# Nanobody substitutions against an ArnR1-like protein

The target is an archaeal ArnR1-like winged helix-turn-helix domain-containing protein.

Target sequence: MNVRIETKQNWETLDGILKLLQDSHGHTVREIREAIWLPEEKLASILCFFVDFDLINYVNGKSQVKIMPSGLRVLGLPSEYESKFEGM

Starting nanobody, numbered sequentially along the chain: EVQLVESGGGLVQPGGSLTLSCAASGFTISDGLVAWYRQAPGKKRELVAGIKPNGRIFYDDSVKGRFTISRDNAKNSVYLQMNSLRAEDTAVYYCARLLLDGSGDVLAVWGQGTLVTVSS

Predicted complex (target, then binder):
């Protein structure tokens, strides 16, 4: 099955995959496919490019993927932000 | 045919400034993530800064406050203003674009790179 992705939503789809990984834990391809509804070969290609762009990395013998610090920065997440004093 | 062409690299003293340019052809610059990466000799390629289609900007912590990314849609270009340059900023700088096409295929484009040397 070939899932058609609207051109103007291209980055939103990629951003959505990164958001699934934002807890910085390992996730399987199956877990990601259940949320994003992409053919397995398309998702595998996307993940390969995410690794090449240093946004994620493979873990557990390439059975899972985990977000890298650069991927969190793309999402704008503050895990490296030291934002505990937002009320000061 | 899709291309990214970088320019603006050169030799500069510590504390100096350079502006890098990334001109796109064959696609609209705002259609995907456009980012600057750099690779110093003997090191892995690393993310420097990027701009999303919606205009949101992000930086690696090592350059935040010193580098500024911007996009000019009329010129179909992205720029990296580099200030307060340090020796550790010496690298080949690459412009890259990542997006999905209508079939779900990844469209990744890399430029050929422009050398920035920070040396006294």
């Amino acid at each position: 099955m070939n899932v058609r992705i609207e051109t103007k939503q291209n980055w939103e789809t990629l951003d959505g995959i990164l958001k699934l990984l934002q807890d910085s834990h390992g996730h399987t391809v199956r877990e990601i496919r259940e949320a994003i509804w992409l053919p397995e070969e398309k998702l595998a290609s996307i993940l390969c490019f995410f690794v090449d762009f240093d946004l994620i990395n493979y873990v557990n013998g390439k059975s899972q993927v985990k977000i890298m610090p650069s991927g969190l920065r793309v999402l704008g997440l503050p895990s490296e932000y030291e934002s505990k004093f937002e009320g000061m | 045919e899709v291309q990214l062409v970088e320019s603006g690299g050169g030799l500069v003293q510590p504390g100096g400034s350079l502006t890098l340019s990334c001109a796109a052809s064959g696609f609209t610059i705002s259609d995907g993530l456009v980012a600057w990466y750099r690779q110093a000799p003997g090191k892995k390629r690393e993310l420097v800064a990027g701009i999303k289609p919606n205009g949101r900007i992000f930086y690696d912590d090592s350059v935040k406050g010193r580098f500024t990314i911007s996009r000019d849609n009329a010129k179909n270009s992205v720029y990296l203003q580099m200030n307060s340059l340090r020796a550790e900023d010496t690298a080949v700088y690459y412009c890259a674009r990542l997006l999905l096409d209508g079939s779900g295929d990844v469209l990744a484009v890399w430029g050929q790179g422009t050398l920035v040397t920070v040396s006294s």

All structures and binding effects here are computed predictions, with no experimental measurement behind them.

## Lysine 52 to phenylalanine

Changing the binder's lysine 52 to phenylalanine sends computed binding far down. In the starting baseline, this CDR2 lysine forms a salt bridge with target Asp15, hydrogen-bonds to the target's Val74 backbone and rests against Trp11 and Val74. Phenylalanine can make neither polar interaction, which may explain why the variant has no reliable pose.

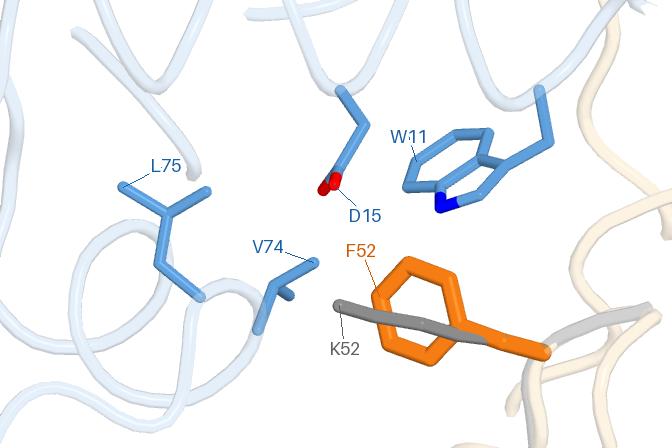
Lysine 52 (gray) to phenylalanine (orange), laid onto the baseline pose, with target Trp11, Asp15, Val74 and Leu75 in blue. Throughout, dashed lines are the polar contacts of just the one model drawn; the text counts only contacts that most of the models share.

## Lysine 52 to methionine

With methionine at position 52, the predicted effect is strongly negative. The binder again cannot be placed with confidence. Methionine is long and flexible like lysine but uncharged, suggesting that shape alone is insufficient beside target Asp15.

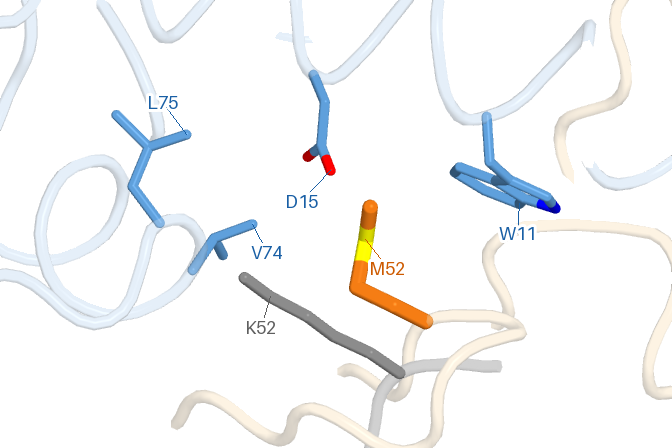
Lysine 52 to methionine, with target Trp11, Asp15 and Val74.

## Aspartate 105 to tyrosine

Computed binding goes down when tyrosine replaces Asp105 in CDR3. The aspartate lies against target Lys42 and pairs with its positive charge. A neutral ring gives up that salt bridge, a likely cost, although the variant's own contacts are uncertain.

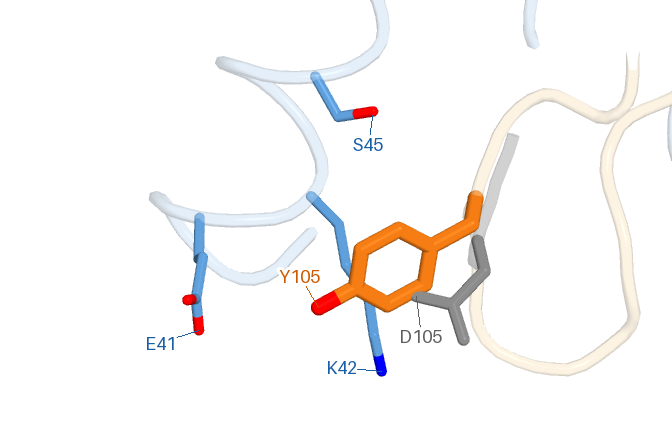
Aspartate 105 to tyrosine, with target Glu41, Lys42 and Ser45.

## Phenylalanine 58 to tyrosine and leucine 100 to tryptophan

Introducing Tyr58 and Trp100 together has a negative predicted effect. In the baseline, CDR2's Phe58 leans on target Arg73 and Val74, while CDR3's Leu100 sits among target Ile5, Asn10, Thr13, Leu14 and Ile46. Tryptophan may be too bulky, or the new hydroxyl poorly accommodated. Without a dependable pose, neither explanation can be singled out.

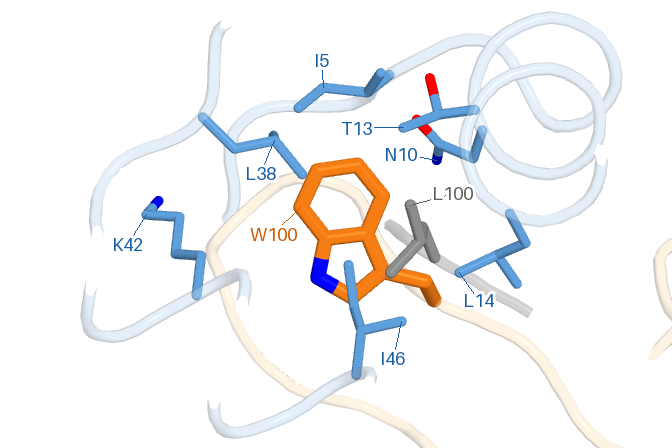
Leucine 100 to tryptophan, with target Ile5, Asn10, Thr13, Leu14 and Ile46.

## Aspartate 105 to isoleucine

Isoleucine at binder position 105 lowers computed binding. The pose is unresolved, but a branched hydrocarbon offers nothing to the charge of target Lys42, consistent with the salt bridge mattering.

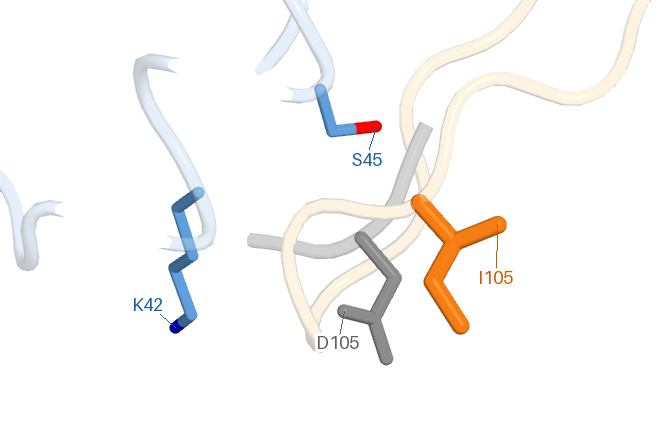
Aspartate 105 to isoleucine, with target Lys42 and Ser45.

## Aspartate 105 to tryptophan

The predicted effect of tryptophan at position 105 is also negative. No trustworthy pose emerges. Even a large ring, which could lie along target Lys42, apparently fails to compensate for the missing charge.

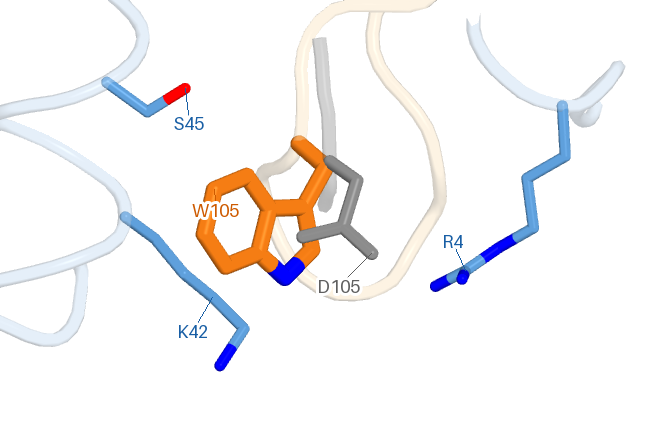
Aspartate 105 to tryptophan, with target Arg4, Lys42 and Ser45.

## Leucine 33 to valine and leucine 98 to aspartate

This round combines Val33 with Asp98, and computed binding falls. In the baseline, CDR1's Leu33 touches target Trp11, and CDR3's Leu98 nestles against target Leu14, Phe50 and Phe53. Burying a carboxylate in that hydrophobic patch is probably costly, though valine's shorter reach may contribute. The new contacts cannot be assigned.

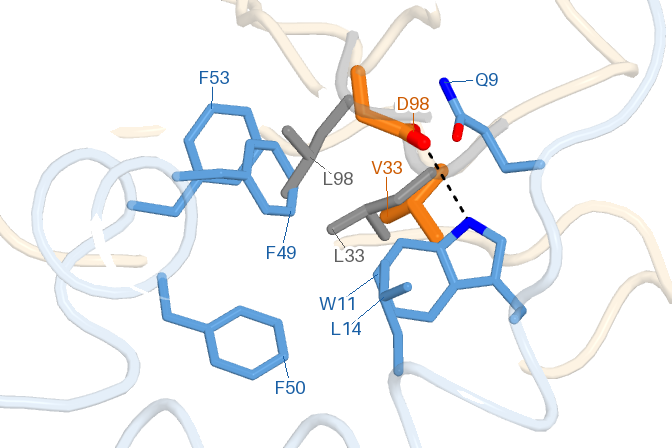
Leucine 33 to valine and leucine 98 to aspartate, with target Trp11, Leu14, Phe50 and Phe53.

## Leucine 100 to isoleucine and serine 103 to glycine

With Ile100 and Gly103 in CDR3, computed binding goes up sharply. Ile100 keeps contact with target Thr13, Leu14 and Ile46 and reaches Phe50, while giving up Ile5 and Asn10, including a backbone hydrogen bond to the latter. Binder position 103 only grazes the target, at Val3 and Lys42 before and Leu38 and Lys42 after. Binder Leu33 also trades target Trp11 for Leu14.

Isoleucine's branching may fit the hydrophobic patch better, and glycine may let the loop relax, but their contributions cannot be separated. Both substitutions enter the baseline.

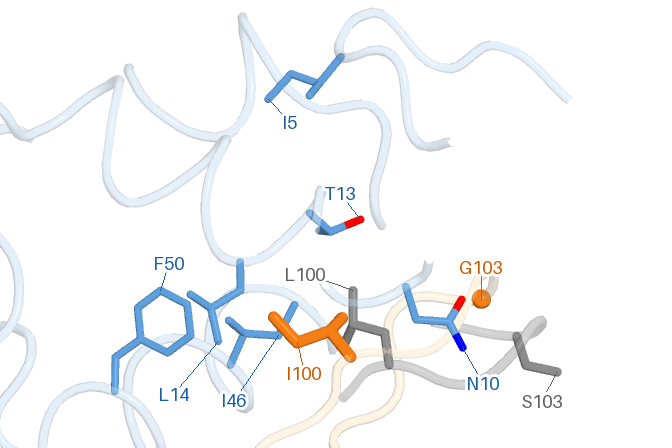
Leucine 100 to isoleucine and serine 103 to glycine, with target Thr13, Leu14, Ile46 and Phe50.

## Leucine 98 to glutamate and valine 106 to glutamine

Placing Glu98 and Gln106 in CDR3 has a large negative predicted effect. Glu98 touches target Leu14 and Phe49 but loses leucine's contacts with Phe50 and Phe53. Where Val106 meets target Ile46 and Phe49, glutamine finds no lasting partner. The pose shifts: binder Ile100 exchanges target Thr13 and Phe50 for Phe49, and binder Asp101 pairs with target Lys42. That new salt bridge apparently cannot offset putting polar groups on a nonpolar surface.

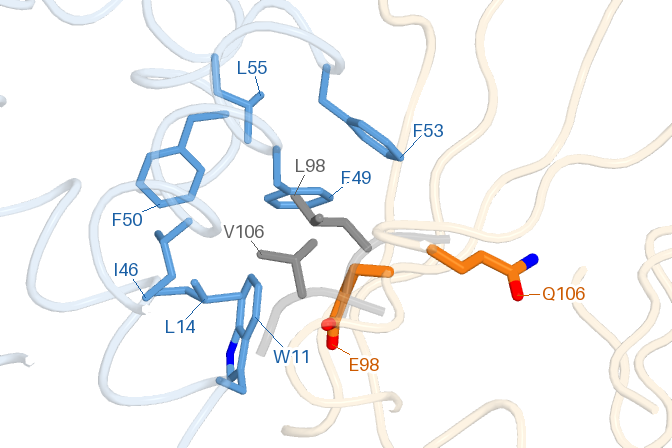
Leucine 98 to glutamate and valine 106 to glutamine, with target Leu14, Ile46, Phe49, Phe50 and Phe53.

## Valine 106 to proline

Proline at binder position 106 leaves computed binding essentially unchanged. Its compact ring retains target Ile46 and Phe49 and adds Ser45. Elsewhere, binder Leu98 swaps target Leu14 and Phe50 for Phe49, binder Ala96 loses target Phe53, and binder Leu33 gains target Val74. These changes may cancel out, and the baseline keeps valine.

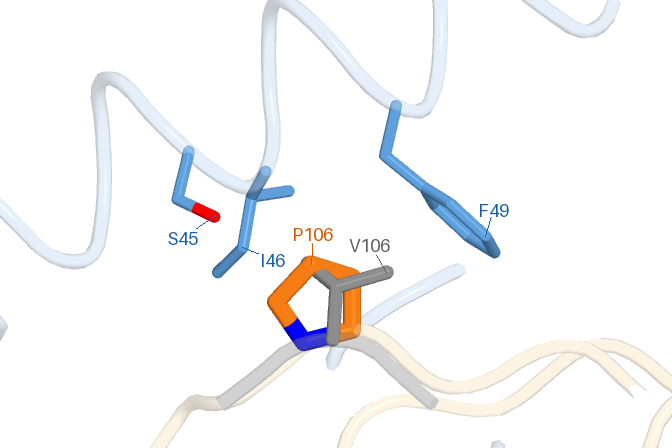
Valine 106 to proline, with target Ser45, Ile46 and Phe49.

## Lysine 52 to phenylalanine and proline 53 to tyrosine

Pairing Phe52 with Tyr53 in CDR2 drives computed binding steeply down. The variant, whose pose is uncertain, lacks the lysine that engages target Asp15 and Val74 and the proline that meets target Trp11. Phe52 alone is already damaging in the starting design, so this says little about tyrosine.

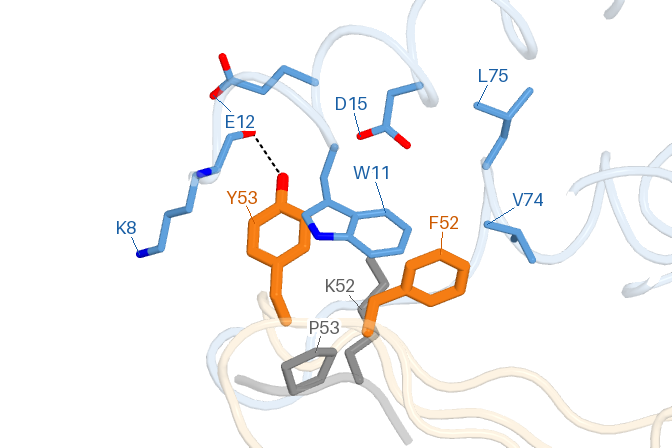
Lysine 52 to phenylalanine and proline 53 to tyrosine, with target Trp11, Asp15 and Val74.

## Isoleucine 100 to arginine and glycine 103 to glutamate

For Arg100 with Glu103, the predicted effect is strongly negative. No reliable pose is available to show why. Arginine would bring charge to isoleucine's place among target Leu14, Ile46 and Phe50, while glutamate could restrict a loop shape that glycine allows.

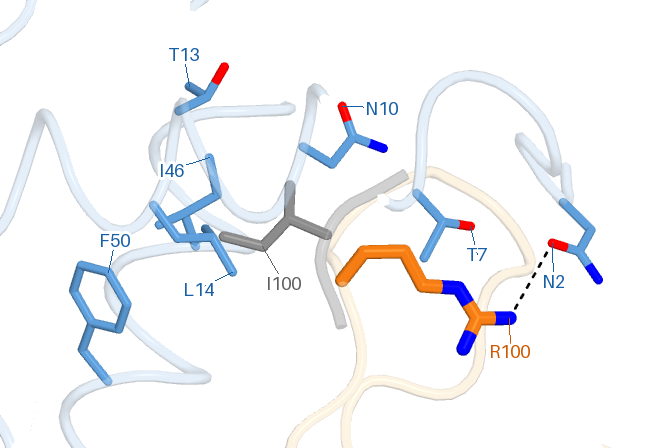
Isoleucine 100 to arginine, with target Thr13, Leu14, Ile46 and Phe50.

## Arginine 97 to histidine

Changing arginine 97 to histidine in CDR3 raises computed binding. Both side chains only brush target Phe53, and binder Asp105 loses its packing against target Lys42 while keeping the salt bridge. These contacts do not explain the gain. His97 joins the baseline.

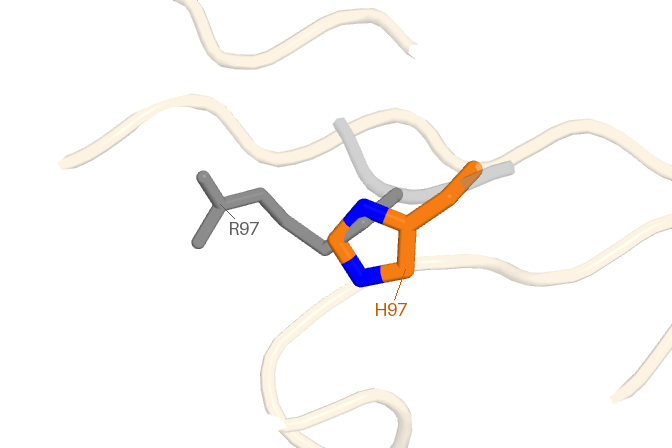
Arginine 97 to histidine, with no target residue close enough to draw.

## Lysine 52 to isoleucine and valine 106 to methionine

Computed binding goes down with Ile52 and Met106 together. Ile52 touches target Trp11 but loses the bonds to Asp15 and the Val74 backbone. Met106 adds target Leu14 and Ser45 to valine's contacts, while binder Leu33 and Leu98 lose that same Leu14 and binder Ile100 loses target Phe50. The missing lysine is a plausible cause, though methionine may also displace its neighbours.

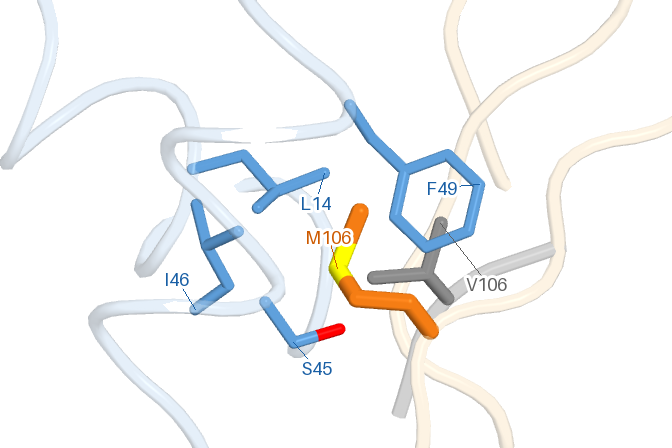
Valine 106 to methionine, with target Leu14, Ser45, Ile46 and Phe49.

## Aspartate 105 to tyrosine, alongside His97

On the current baseline, tyrosine at position 105 has a large negative predicted effect. The pose again cannot be settled. Aspartate's salt bridge to target Lys42 appears to matter even without the accompanying packing.

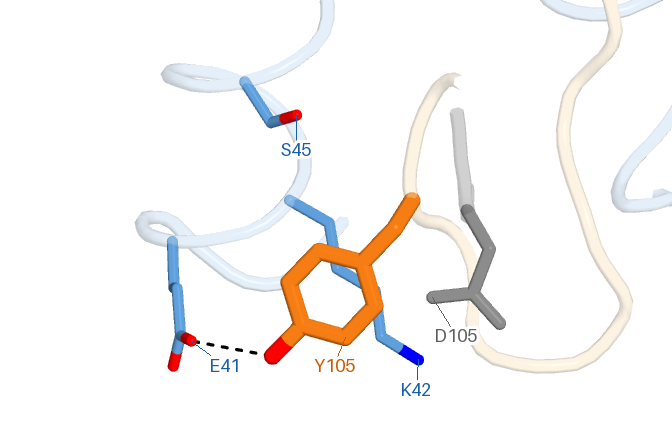
Aspartate 105 to tyrosine, with target Glu41, Lys42 and Ser45.

## Lysine 52 to glutamine and isoleucine 100 to leucine

Combining Gln52 with a return to Leu100 brings computed binding down. Glutamine preserves the hydrogen bond to the target's Val74 backbone but not the Asp15 salt bridge. Leucine regains a backbone hydrogen bond with target Asn10 and loses Phe50, while binder Leu33 moves from target Leu14 back to Trp11. Either substitution could account for the decline, and neither is kept.

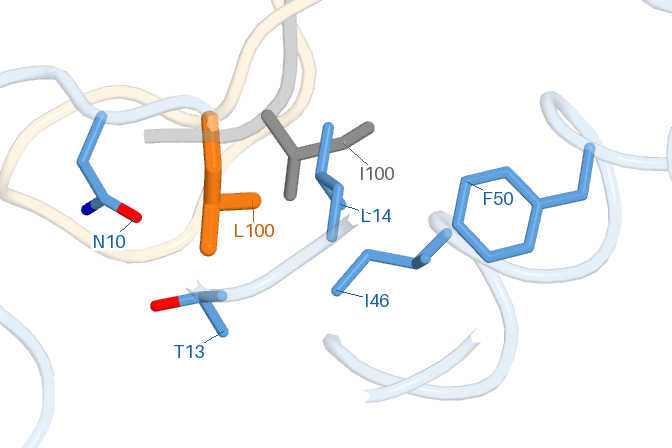
Isoleucine 100 to leucine, with target Asn10, Thr13, Leu14, Ile46 and Phe50.

## The design with His97, Ile100 and Gly103

The best design carries arginine 97 to histidine, leucine 100 to isoleucine and serine 103 to glycine. Its computed binding is far above the start's, and its interface is confidently modelled.

Final sequence: EVQLVESGGGLVQPGGSLTLSCAASGFTISDGLVAWYRQAPGKKRELVAGIKPNGRIFYDDSVKGRFTISRDNAKNSVYLQMNSLRAEDTAVYYCAHLLIDGGGDVLAVWGQGTLVTVSS

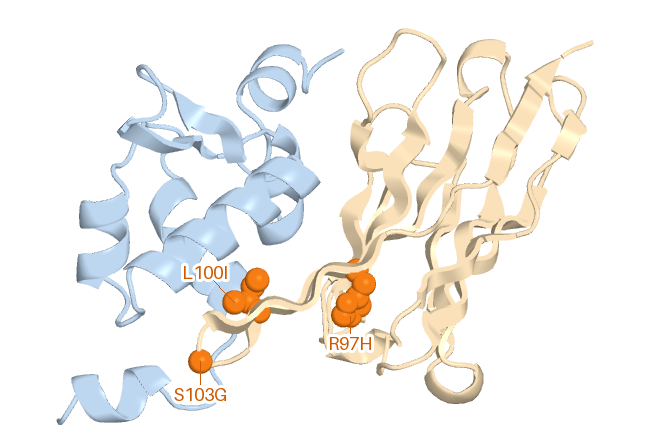
The final complex, with the target pale blue, the binder pale orange and side chains that differ from the start as orange spheres.

The predictions favor a hydrophobic CDR3 surface over target Leu14, Ile46, Phe49, Phe50 and Phe53. Binder Leu98, Ile100 and Val106 supply it with Ala96 and Ala108, and proline is tolerated at 106. Framework Tyr37 and Trp110 also cover target Phe53, while binder Phe58 meets target Arg73 and Val74. Ile100 is favored together with Gly103, and His97 for reasons that remain unclear.

Around this core, the predictions favor two charge pairs: binder Lys52 with target Asp15, and binder Asp105 with target Lys42. Every variant that removes either has lower computed binding. They also argue against charged residues at binder positions 98 and 100, tryptophan at 100 and glutamine at 106, although that evidence comes only from paired substitutions.